# Recognition of a DUF6129 domain by a minibinder

The starting design is a 68-residue minibinder that sets its β-strands against a DUF6129 domain-containing protein from Gammaproteobacteria. Every structure and every effect on binding described here comes from computation, not experiment.

Target sequence: MLEEALLDNLAAQAAQAPLDDARLAELRLAFPGLSLTLCSDNDVPPKLQPVRGGEGFSLYLVDAREHCASLTNDAQNASGVVLALHDDD

Starting binder sequence: SFRTEEVRVGPNQVVKIIFMPEGQTILIRDFKNDKLYLIPKSPGATVTLNIRVTEDGGIVIEAEEELN

The two are predicted to dock like this:
Amino acid sequence: MLEEALLDNLAAQAAQAPLDDARLAELRLAFPGLSLTLCSDNDVPPKLQPVRGGEGFSLYLVDAREHCASLTNDAQNASGVVLALHDDD
Amino acid sequence: SFRTEEVRVGPNQVVKIIFMPEGQTILIRDFKNDKLYLIPKSPGATVTLNIRVTEDGGIVIEAEEELN
Repeated sequence: MLEEALLDNLAAQAAQAPLDDARLAELRLAFPGLSLTLCSDNDVPPKLQPVRGGEGFSLYLVDAREHCASLTNDAQNASGVVLALHDDD
Repeated sequence: SFRTEEVRVGPNQVVKIIFMPEGQTILIRDFKNDKLYLIPKSPGATVTLNIRVTEDGGIVIEAEEELN
């Protein structure tokens, strides 16, 4: 289970700078023990709803109880986060 | 930018494989079941993916990692 305060803090920090690989590495250090991944918003299943968001990104939850982790709406069983970048090609 | 490939895994089922630039995650988009899977990968490793369709129409993903 991921706590709301953790998600609020992560979203606030993710909003402070562009989300690239270097920034992801900084966020991983700031949130040790949390699985963090970047993806394109275009690859997120449309039925899922972001739990947080900011300028240019949305946060989605990851359920890692199965051997292949997947995005989920189930906050009670989530253990990771994906930062989905809004892509303006 | 992301490198992607589409792979047919069944008669009416195609998945999109997305190679993240950071090199530590492979994403698999299953359009039929509306899911996105995250597959961990060690940097510099080769990952062999075995993807099969189950009787109920879901997929099973098995990943084998080979360190180089």

The binder's fourth strand lies along a target loop, with backbone hydrogen bonds from binder Leu36 to target Leu71 and from binder Leu38 to target Ala69. On the same strand, Asp34 rests against target Pro45 and Lys47, Tyr37 against target Ser70, and Ile39 against target Cys68. Binder Lys16, Ile18 and Arg29 gather around target Asp43, while binder Ile61 meets target His67 and Cys68. Below, residues belong to the binder unless assigned to the target.

## 1. Met20Arg

Met20Arg gives a better predicted binder than the starting design. The loop methionine only grazes target Leu38 and Cys39, whereas arginine lies against target Asp21 and forms a salt bridge with it. Pairing a long cationic side chain with this acidic surface probably explains the gain. The variant becomes the current lead.

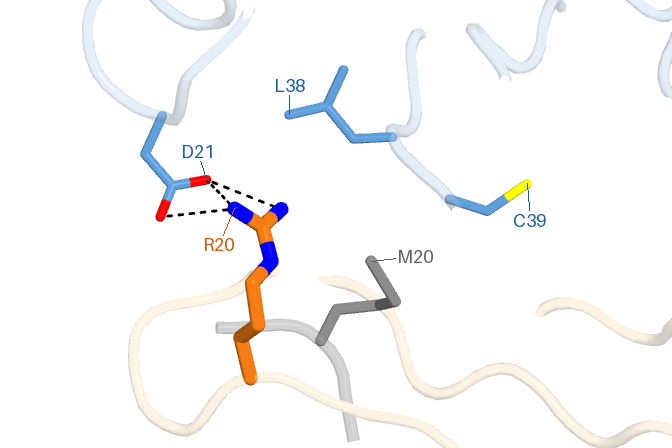
Met20Arg beside target Asp21, Leu38 and Cys39, with the old side chain gray, the new one orange and target residues blue. Here and below, any dashes link polar atoms that lie close in one sampled model; the description keeps to bonds found in a majority of the models.

## 2. Leu38Ile

Leu38Ile performs about as well as the current lead in silico and is not kept. Both isomers preserve the fourth strand's backbone bond to target Ala69 and touch target Val62. Isoleucine, branching nearer the backbone, exchanges target Thr37 and Ser70 for target Leu71, apparently an even trade.

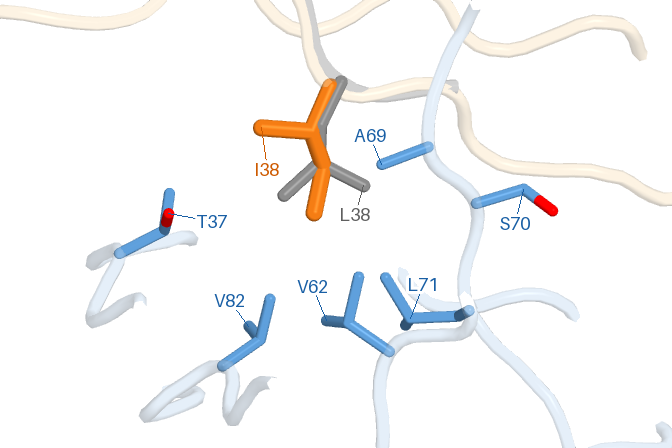
Leu38Ile among target Thr37, Val62, Ala69, Ser70, Leu71 and Val82.

## 3. Pro40Lys

With Pro40Lys, predicted binding is essentially unchanged. Neither residue makes a lasting target contact from this fourth-strand position, so the added charge seems to find no partner. The current lead keeps proline.

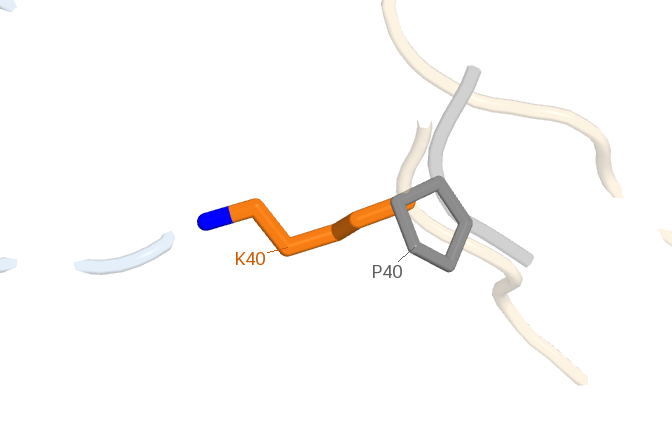
Pro40Lys, with no target residue near enough to be drawn.

## 4. Asp34Leu

Asp34Leu yields a far poorer predicted binder and is discarded. Aspartate sits against target Pro45 and Lys47, but the leucine variant cannot be placed reliably on the target. A polar group may suit the neighborhood of that lysine better than a hydrocarbon, though no new contacts are available to test the idea.

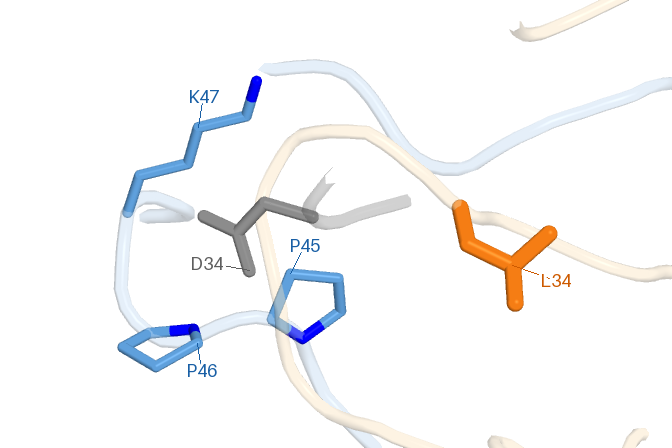
Asp34Leu laid onto the earlier design's pose, near target Pro45, Pro46 and Lys47.

## 5. Ile39Met

The Ile39Met variant underperforms badly in silico, and isoleucine stays. Both residues touch target Cys68. Elsewhere, Leu27 leaves target Cys39, Arg20 meets target Leu38, and Glu22 pairs with target Arg28 while approaching the like-charged target Asp21. These mixed changes do not explain so large a loss. Possibly β-branched isoleucine steadies the fourth strand better than flexible methionine.

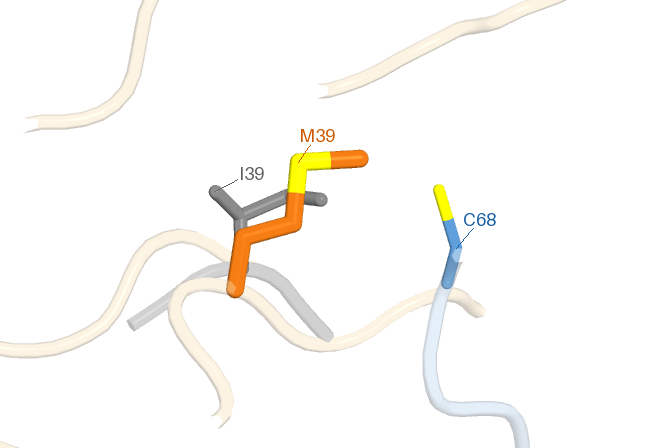
Ile39Met next to target Cys68.

## 6. Arg29Lys, Asn33His and Leu36Tyr

Together, Arg29Lys, Asn33His and Leu36Tyr make a much poorer predicted binder, with no dependable docking arrangement. In the current lead, Arg29 hydrogen-bonds to the backbone of target Asp43, loop residue Asn33 skims target Lys47, and Leu36 nestles against target Pro45 and Leu71. Lysine's shorter reach or tyrosine's bulk could disturb this region, but the effects cannot be separated. None of the mutations is kept.

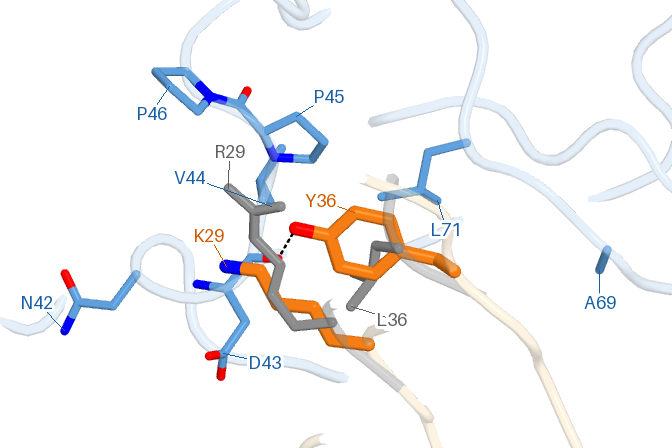
Leu36Tyr and Arg29Lys with target residues including Asp43, Pro45 and Leu71.

## 7. Glu22Asp

Glu22Asp outperforms the current lead in silico and is carried forward. The loop glutamate has no stable partner, while the shorter aspartate forms a salt bridge with target Arg28, despite lying near target Asp21. Arg20 also gains contact with target Leu38, and binder Thr25 and Leu38 release target Thr37. The bridge may help, but a similar one appears with Ile39Met, so it is no guarantee of improvement.

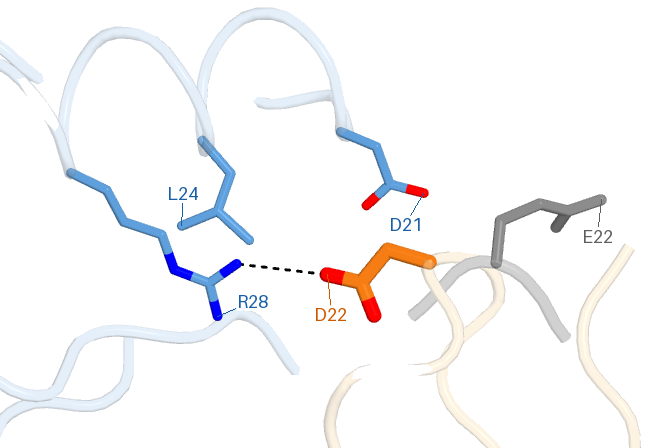
Glu22Asp near target Asp21, Leu24 and Arg28.

## 8. Phe2Glu, Leu38Ile and Pro40Lys

Combining Phe2Glu, Leu38Ile and Pro40Lys produces a better predicted binder, which becomes the current lead. Phe2, initially against target Cys39 and Ser40, has no persistent contact by this stage, and its replacement sits near the like-charged target Asp43. Ile38 again touches target Val62 and Leu71 and keeps its backbone bond. Lys40 now hydrogen-bonds to target Thr37, although close to target Arg28.

Elsewhere, Asp34 gains a hydrogen bond to the backbone of target Lys47, and Asp22 loses its salt bridge. Leu38Ile and Pro40Lys are each neutral in an earlier background, so the gain could reflect Glu2, the combination or the changed surroundings.

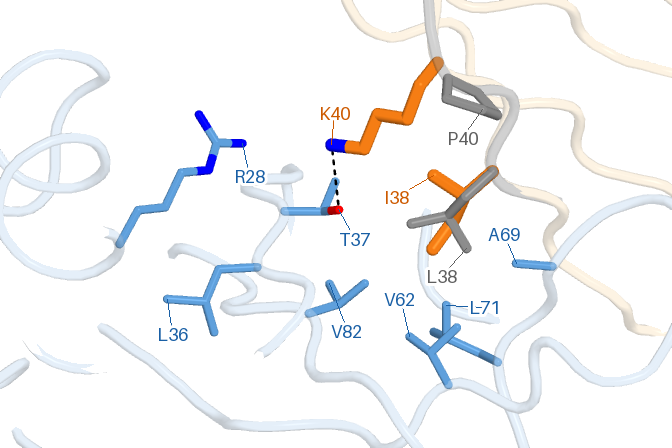
Leu38Ile and Pro40Lys with target residues including Arg28, Thr37, Val62, Ala69 and Leu71.

## 9. Arg20Phe, Asp34Tyr and Glu62Thr

The variant carrying Arg20Phe, Asp34Tyr and Glu62Thr underperforms in silico and is set aside. Phe20 lies against target Leu38 and Cys39 but gives up arginine's salt bridge to target Asp21 and its hydrogen bond to the target Leu38 backbone. Tyr34 retains target Pro46 and Lys47 as neighbors, losing target Pro45 and the hydrogen bond to the target Lys47 backbone. Position 62 only brushes target His67 either way. The lost polar interactions are a plausible cause, though no single mutation can be blamed.

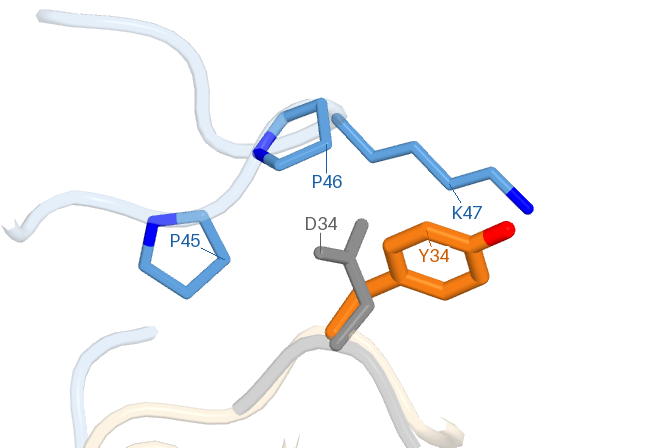
Asp34Tyr beside target Pro45, Pro46 and Lys47.

## 10. Lys16Asn

Lys16Asn is a better predicted binder and takes over as the current lead. On the second strand, lysine's salt bridge to target Asp43 disappears, and asparagine makes no regular contact. Arg29 now rests against target Asp43 and hydrogen-bonds to the backbone of target Asn42. Arg20 moves from target Asp21 and Leu38 to target Cys39, which Leu27 leaves. The benefit may come from this rearrangement, a reminder that a salt bridge is not always worth preserving.

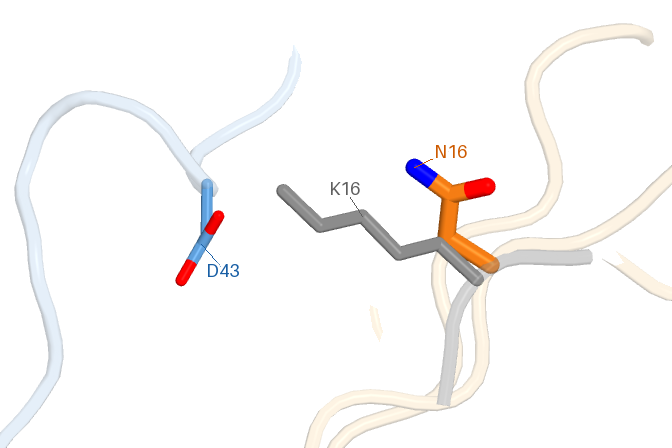
Lys16Asn with target Asp43.

## 11. Arg20Lys

Arg20Lys strongly underperforms the current lead in silico, so arginine remains. Here arginine touches target Cys39 and forms a salt bridge with target Asp88, whereas lysine makes only glancing contact with target Leu38, Cys39, Ser40 and Asp43. The hydrogen bonds from Arg29 to target Asn42 and from Ile61 to target His67 also vanish. Positive charge alone seems insufficient; arginine's reach and broad guanidinium group probably matter.

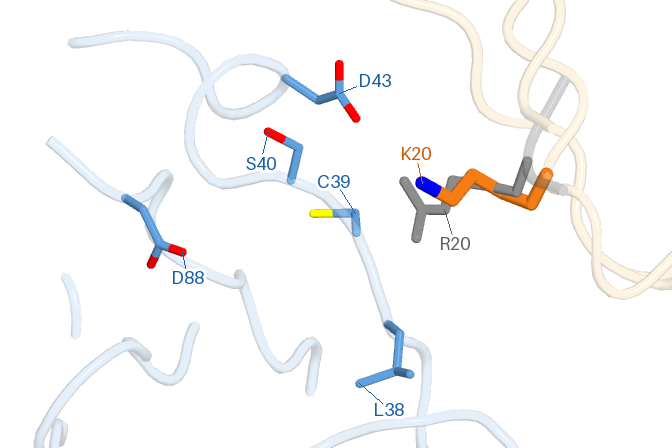
Arg20Lys among target Leu38, Cys39, Ser40, Asp43 and Asp88.

## 12. Asp34Ser

Asp34Ser roughly matches the current lead in silico and is not adopted. Serine keeps contact with target Lys47 but not target Pro45 or Pro46, while Arg29 picks up target Pro45 and a hydrogen bond to the target Asp43 backbone. The negative charge thus appears dispensable. Taken with the leucine result, this suggests that a small polar residue suits position 34.

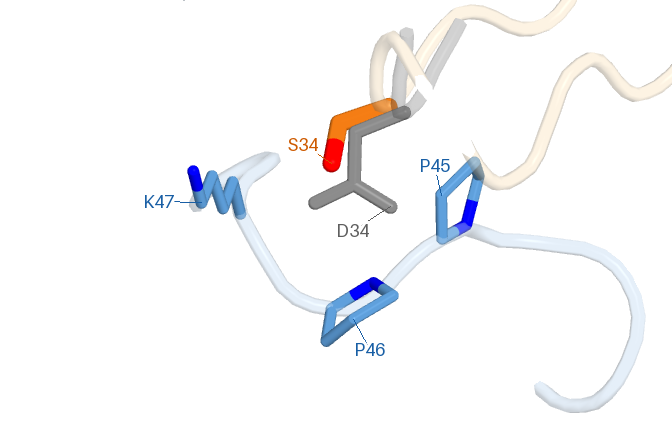
Asp34Ser alongside target Pro45, Pro46 and Lys47.

## 13. Glu2Gln

Glu2Gln makes a far poorer predicted binder, and glutamate is retained. The amide removes a negative charge near target Asp43 and Asp88, which would ordinarily relieve repulsion, and finds no partner itself. Local contacts therefore do not explain the result. Farther away, Ile61 loses target His67 and Cys68, Val7 meets target Cys68, and Asp34 pairs with target Lys47, suggesting an indirect effect on how the binder sits.

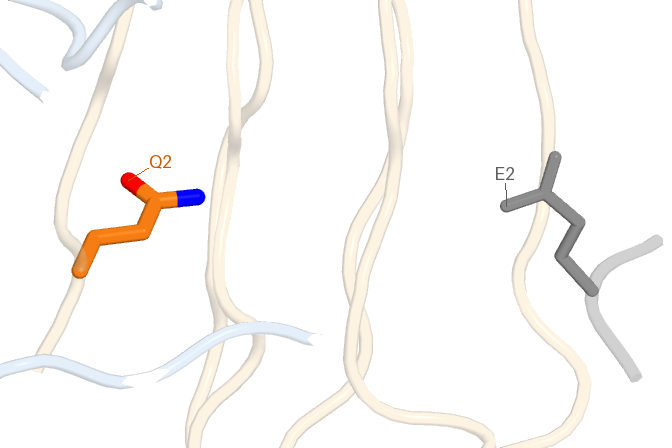
Glu2Gln with the old binder laid onto the new pose and no target residue close enough to draw.

## 14. Thr25Trp, Arg29Leu and Val60Lys

With Thr25Trp, Arg29Leu and Val60Lys, the design underperforms by a wide margin in silico, and all are dropped. On the third strand, Thr25 scarcely reaches target Thr37, while tryptophan spreads over target Ser35, Leu36 and Thr37. Leu29 still touches target Asp43 but cannot supply arginine's hydrogen bond to target Asn42. Position 60 stays out of contact. The whole binder shifts and Tyr37 loses target Ser70, perhaps through the added bulk or the missing hydrogen bond.

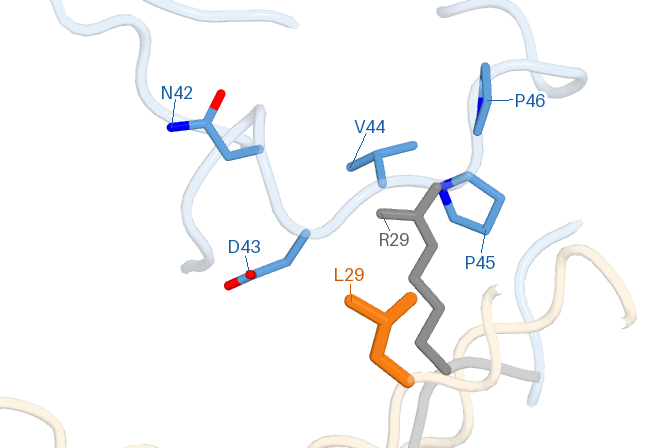
Arg29Leu beside the target stretch from Asn42 to Pro46.

## 15. Lys40Pro

The reversion Lys40Pro gives a poorer predicted binder, so lysine stays. Proline loses both the hydrogen bond and the close contact with target Thr37, and Arg29 slips from target Asn42 and Asp43 to target Pro45. Since the two residues are equivalent in variant 3, where neither contacts the target, lysine seems useful only when its surroundings let it engage target Thr37.

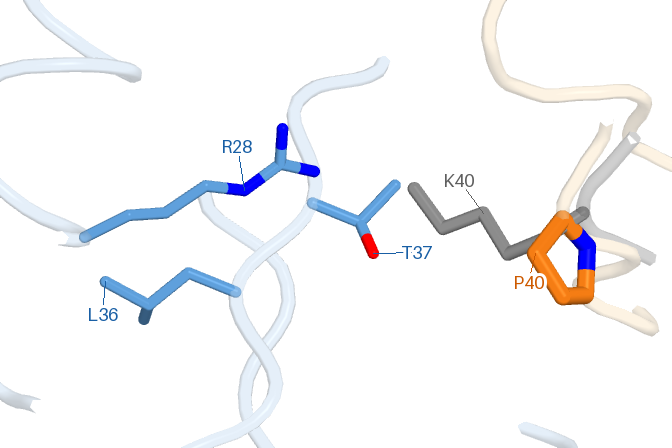
Lys40Pro near target Arg28, Leu36 and Thr37.

## 16. Tyr37Pro

Tyr37Pro is a much poorer predicted binder and is rejected. Tyrosine leans on target Ser70, but no trustworthy placement emerges with proline. Position 37 lies between the fourth-strand residues that bond to the target's backbone. Proline lacks an amide hydrogen and restricts backbone rotation, so it probably distorts this strand.

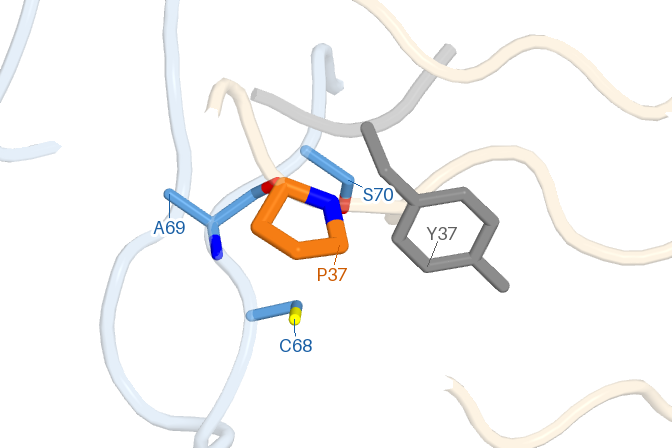
Tyr37Pro laid onto the earlier design's pose, with target Cys68, Ala69 and Ser70.

## 17. Arg20Ser

In silico, Arg20Ser greatly underperforms the current lead, which stands. Serine keeps neither the contact with target Cys39 nor the salt bridge to target Asp88, and Lys40 fits less closely against target Thr37. Serine is presumably too short to span the gap, consistent with the preference for arginine over methionine and lysine.

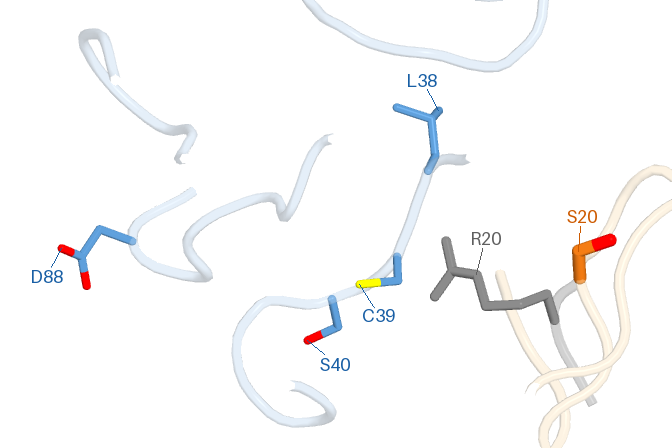
Arg20Ser with target Leu38, Cys39, Ser40 and Asp88.

## 18. Ile61Gln

Ile61Gln results in a poorer predicted binder and is not carried forward. Glutamine still touches target Cys68 from the sixth strand, but the backbone hydrogen bond to target His67 is lost. Binder Leu36 also parts from target Pro45, and a new salt bridge between Arg29 and target Asp43 evidently does not compensate. A β-branched hydrophobic residue may position this strand better.

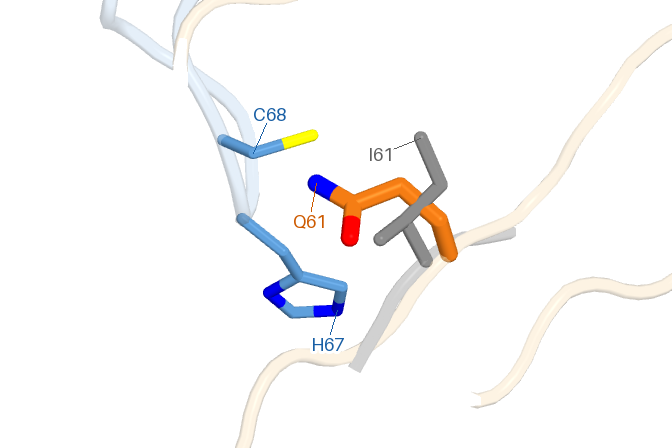
Ile61Gln next to target His67 and Cys68.

## 19. Asp22Lys, Lys35Tyr and Ile38Asp

Asp22Lys, Lys35Tyr and Ile38Asp jointly give a far poorer predicted binder, whose position on the target is uncertain. In the current lead, Asp22 lies near target Asp21, Lys35 lightly brushes target Pro45 and Ser70, and Ile38 covers target Val62 and Leu71. Placing a carboxylate on that hydrophobic patch is a likely cost, although this variant does not isolate it. None of the mutations is retained.

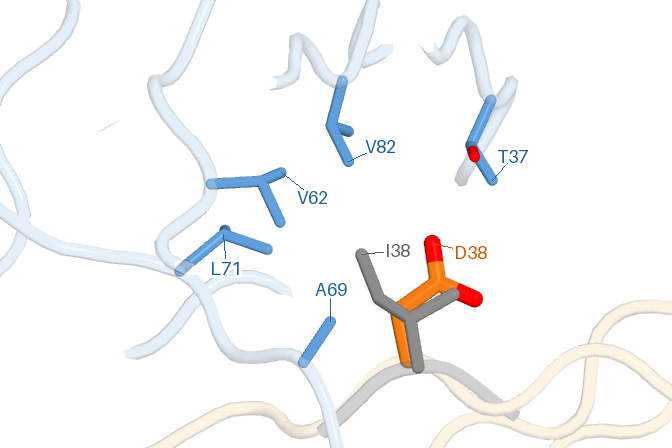
Ile38Asp laid onto the earlier design's pose, among target Thr37, Val62, Ala69, Leu71 and Val82.

## The resulting design and what the target favors

The best design is variant 10, carrying Phe2Glu, Lys16Asn, Met20Arg, Glu22Asp, Leu38Ile and Pro40Lys. It is a far better predicted binder than the starting design, and its interface is modelled with confidence.

Final binder sequence: SERTEEVRVGPNQVVNIIFRPDGQTILIRDFKNDKLYIIKKSPGATVTLNIRVTEDGGIVIEAEEELN

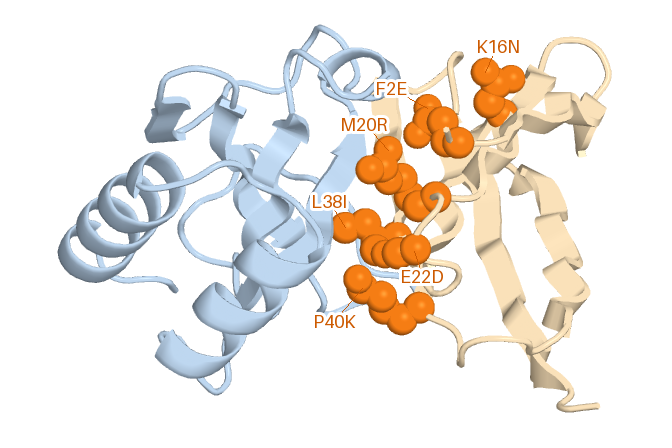
The whole final complex, with the target pale blue, the binder pale orange and side chains that differ from the start as orange spheres.

The predictions favor an undistorted fourth strand whose positions 36 and 38 bond to the backbone of target Leu71 and Ala69. Its side chains are largely hydrophobic: leucine at 36, tyrosine at 37, and leucine or isoleucine at 38 over target Val62. Near target Cys68, isoleucine is preferred to methionine at 39 and to glutamine at 61.

Around this core, the predictions favor arginine at 20, within reach of target Asp21 or Asp88, a small polar residue at 34, and lysine at 40 where it can bond to target Thr37. Arg29 repeatedly engages the target backbone at Asn42 or Asp43, though it is never mutated alone. Glu2, Asn16 and Asp22 are also preferred, for reasons that simple charge matching does not fully capture.

The predictions argue against proline at 37, leucine at 34, glutamine at 2, and lysine or serine at 20. Combined mutations suggest, less certainly, avoiding charge at 38 and bulky aromatic residues at 25 and 36.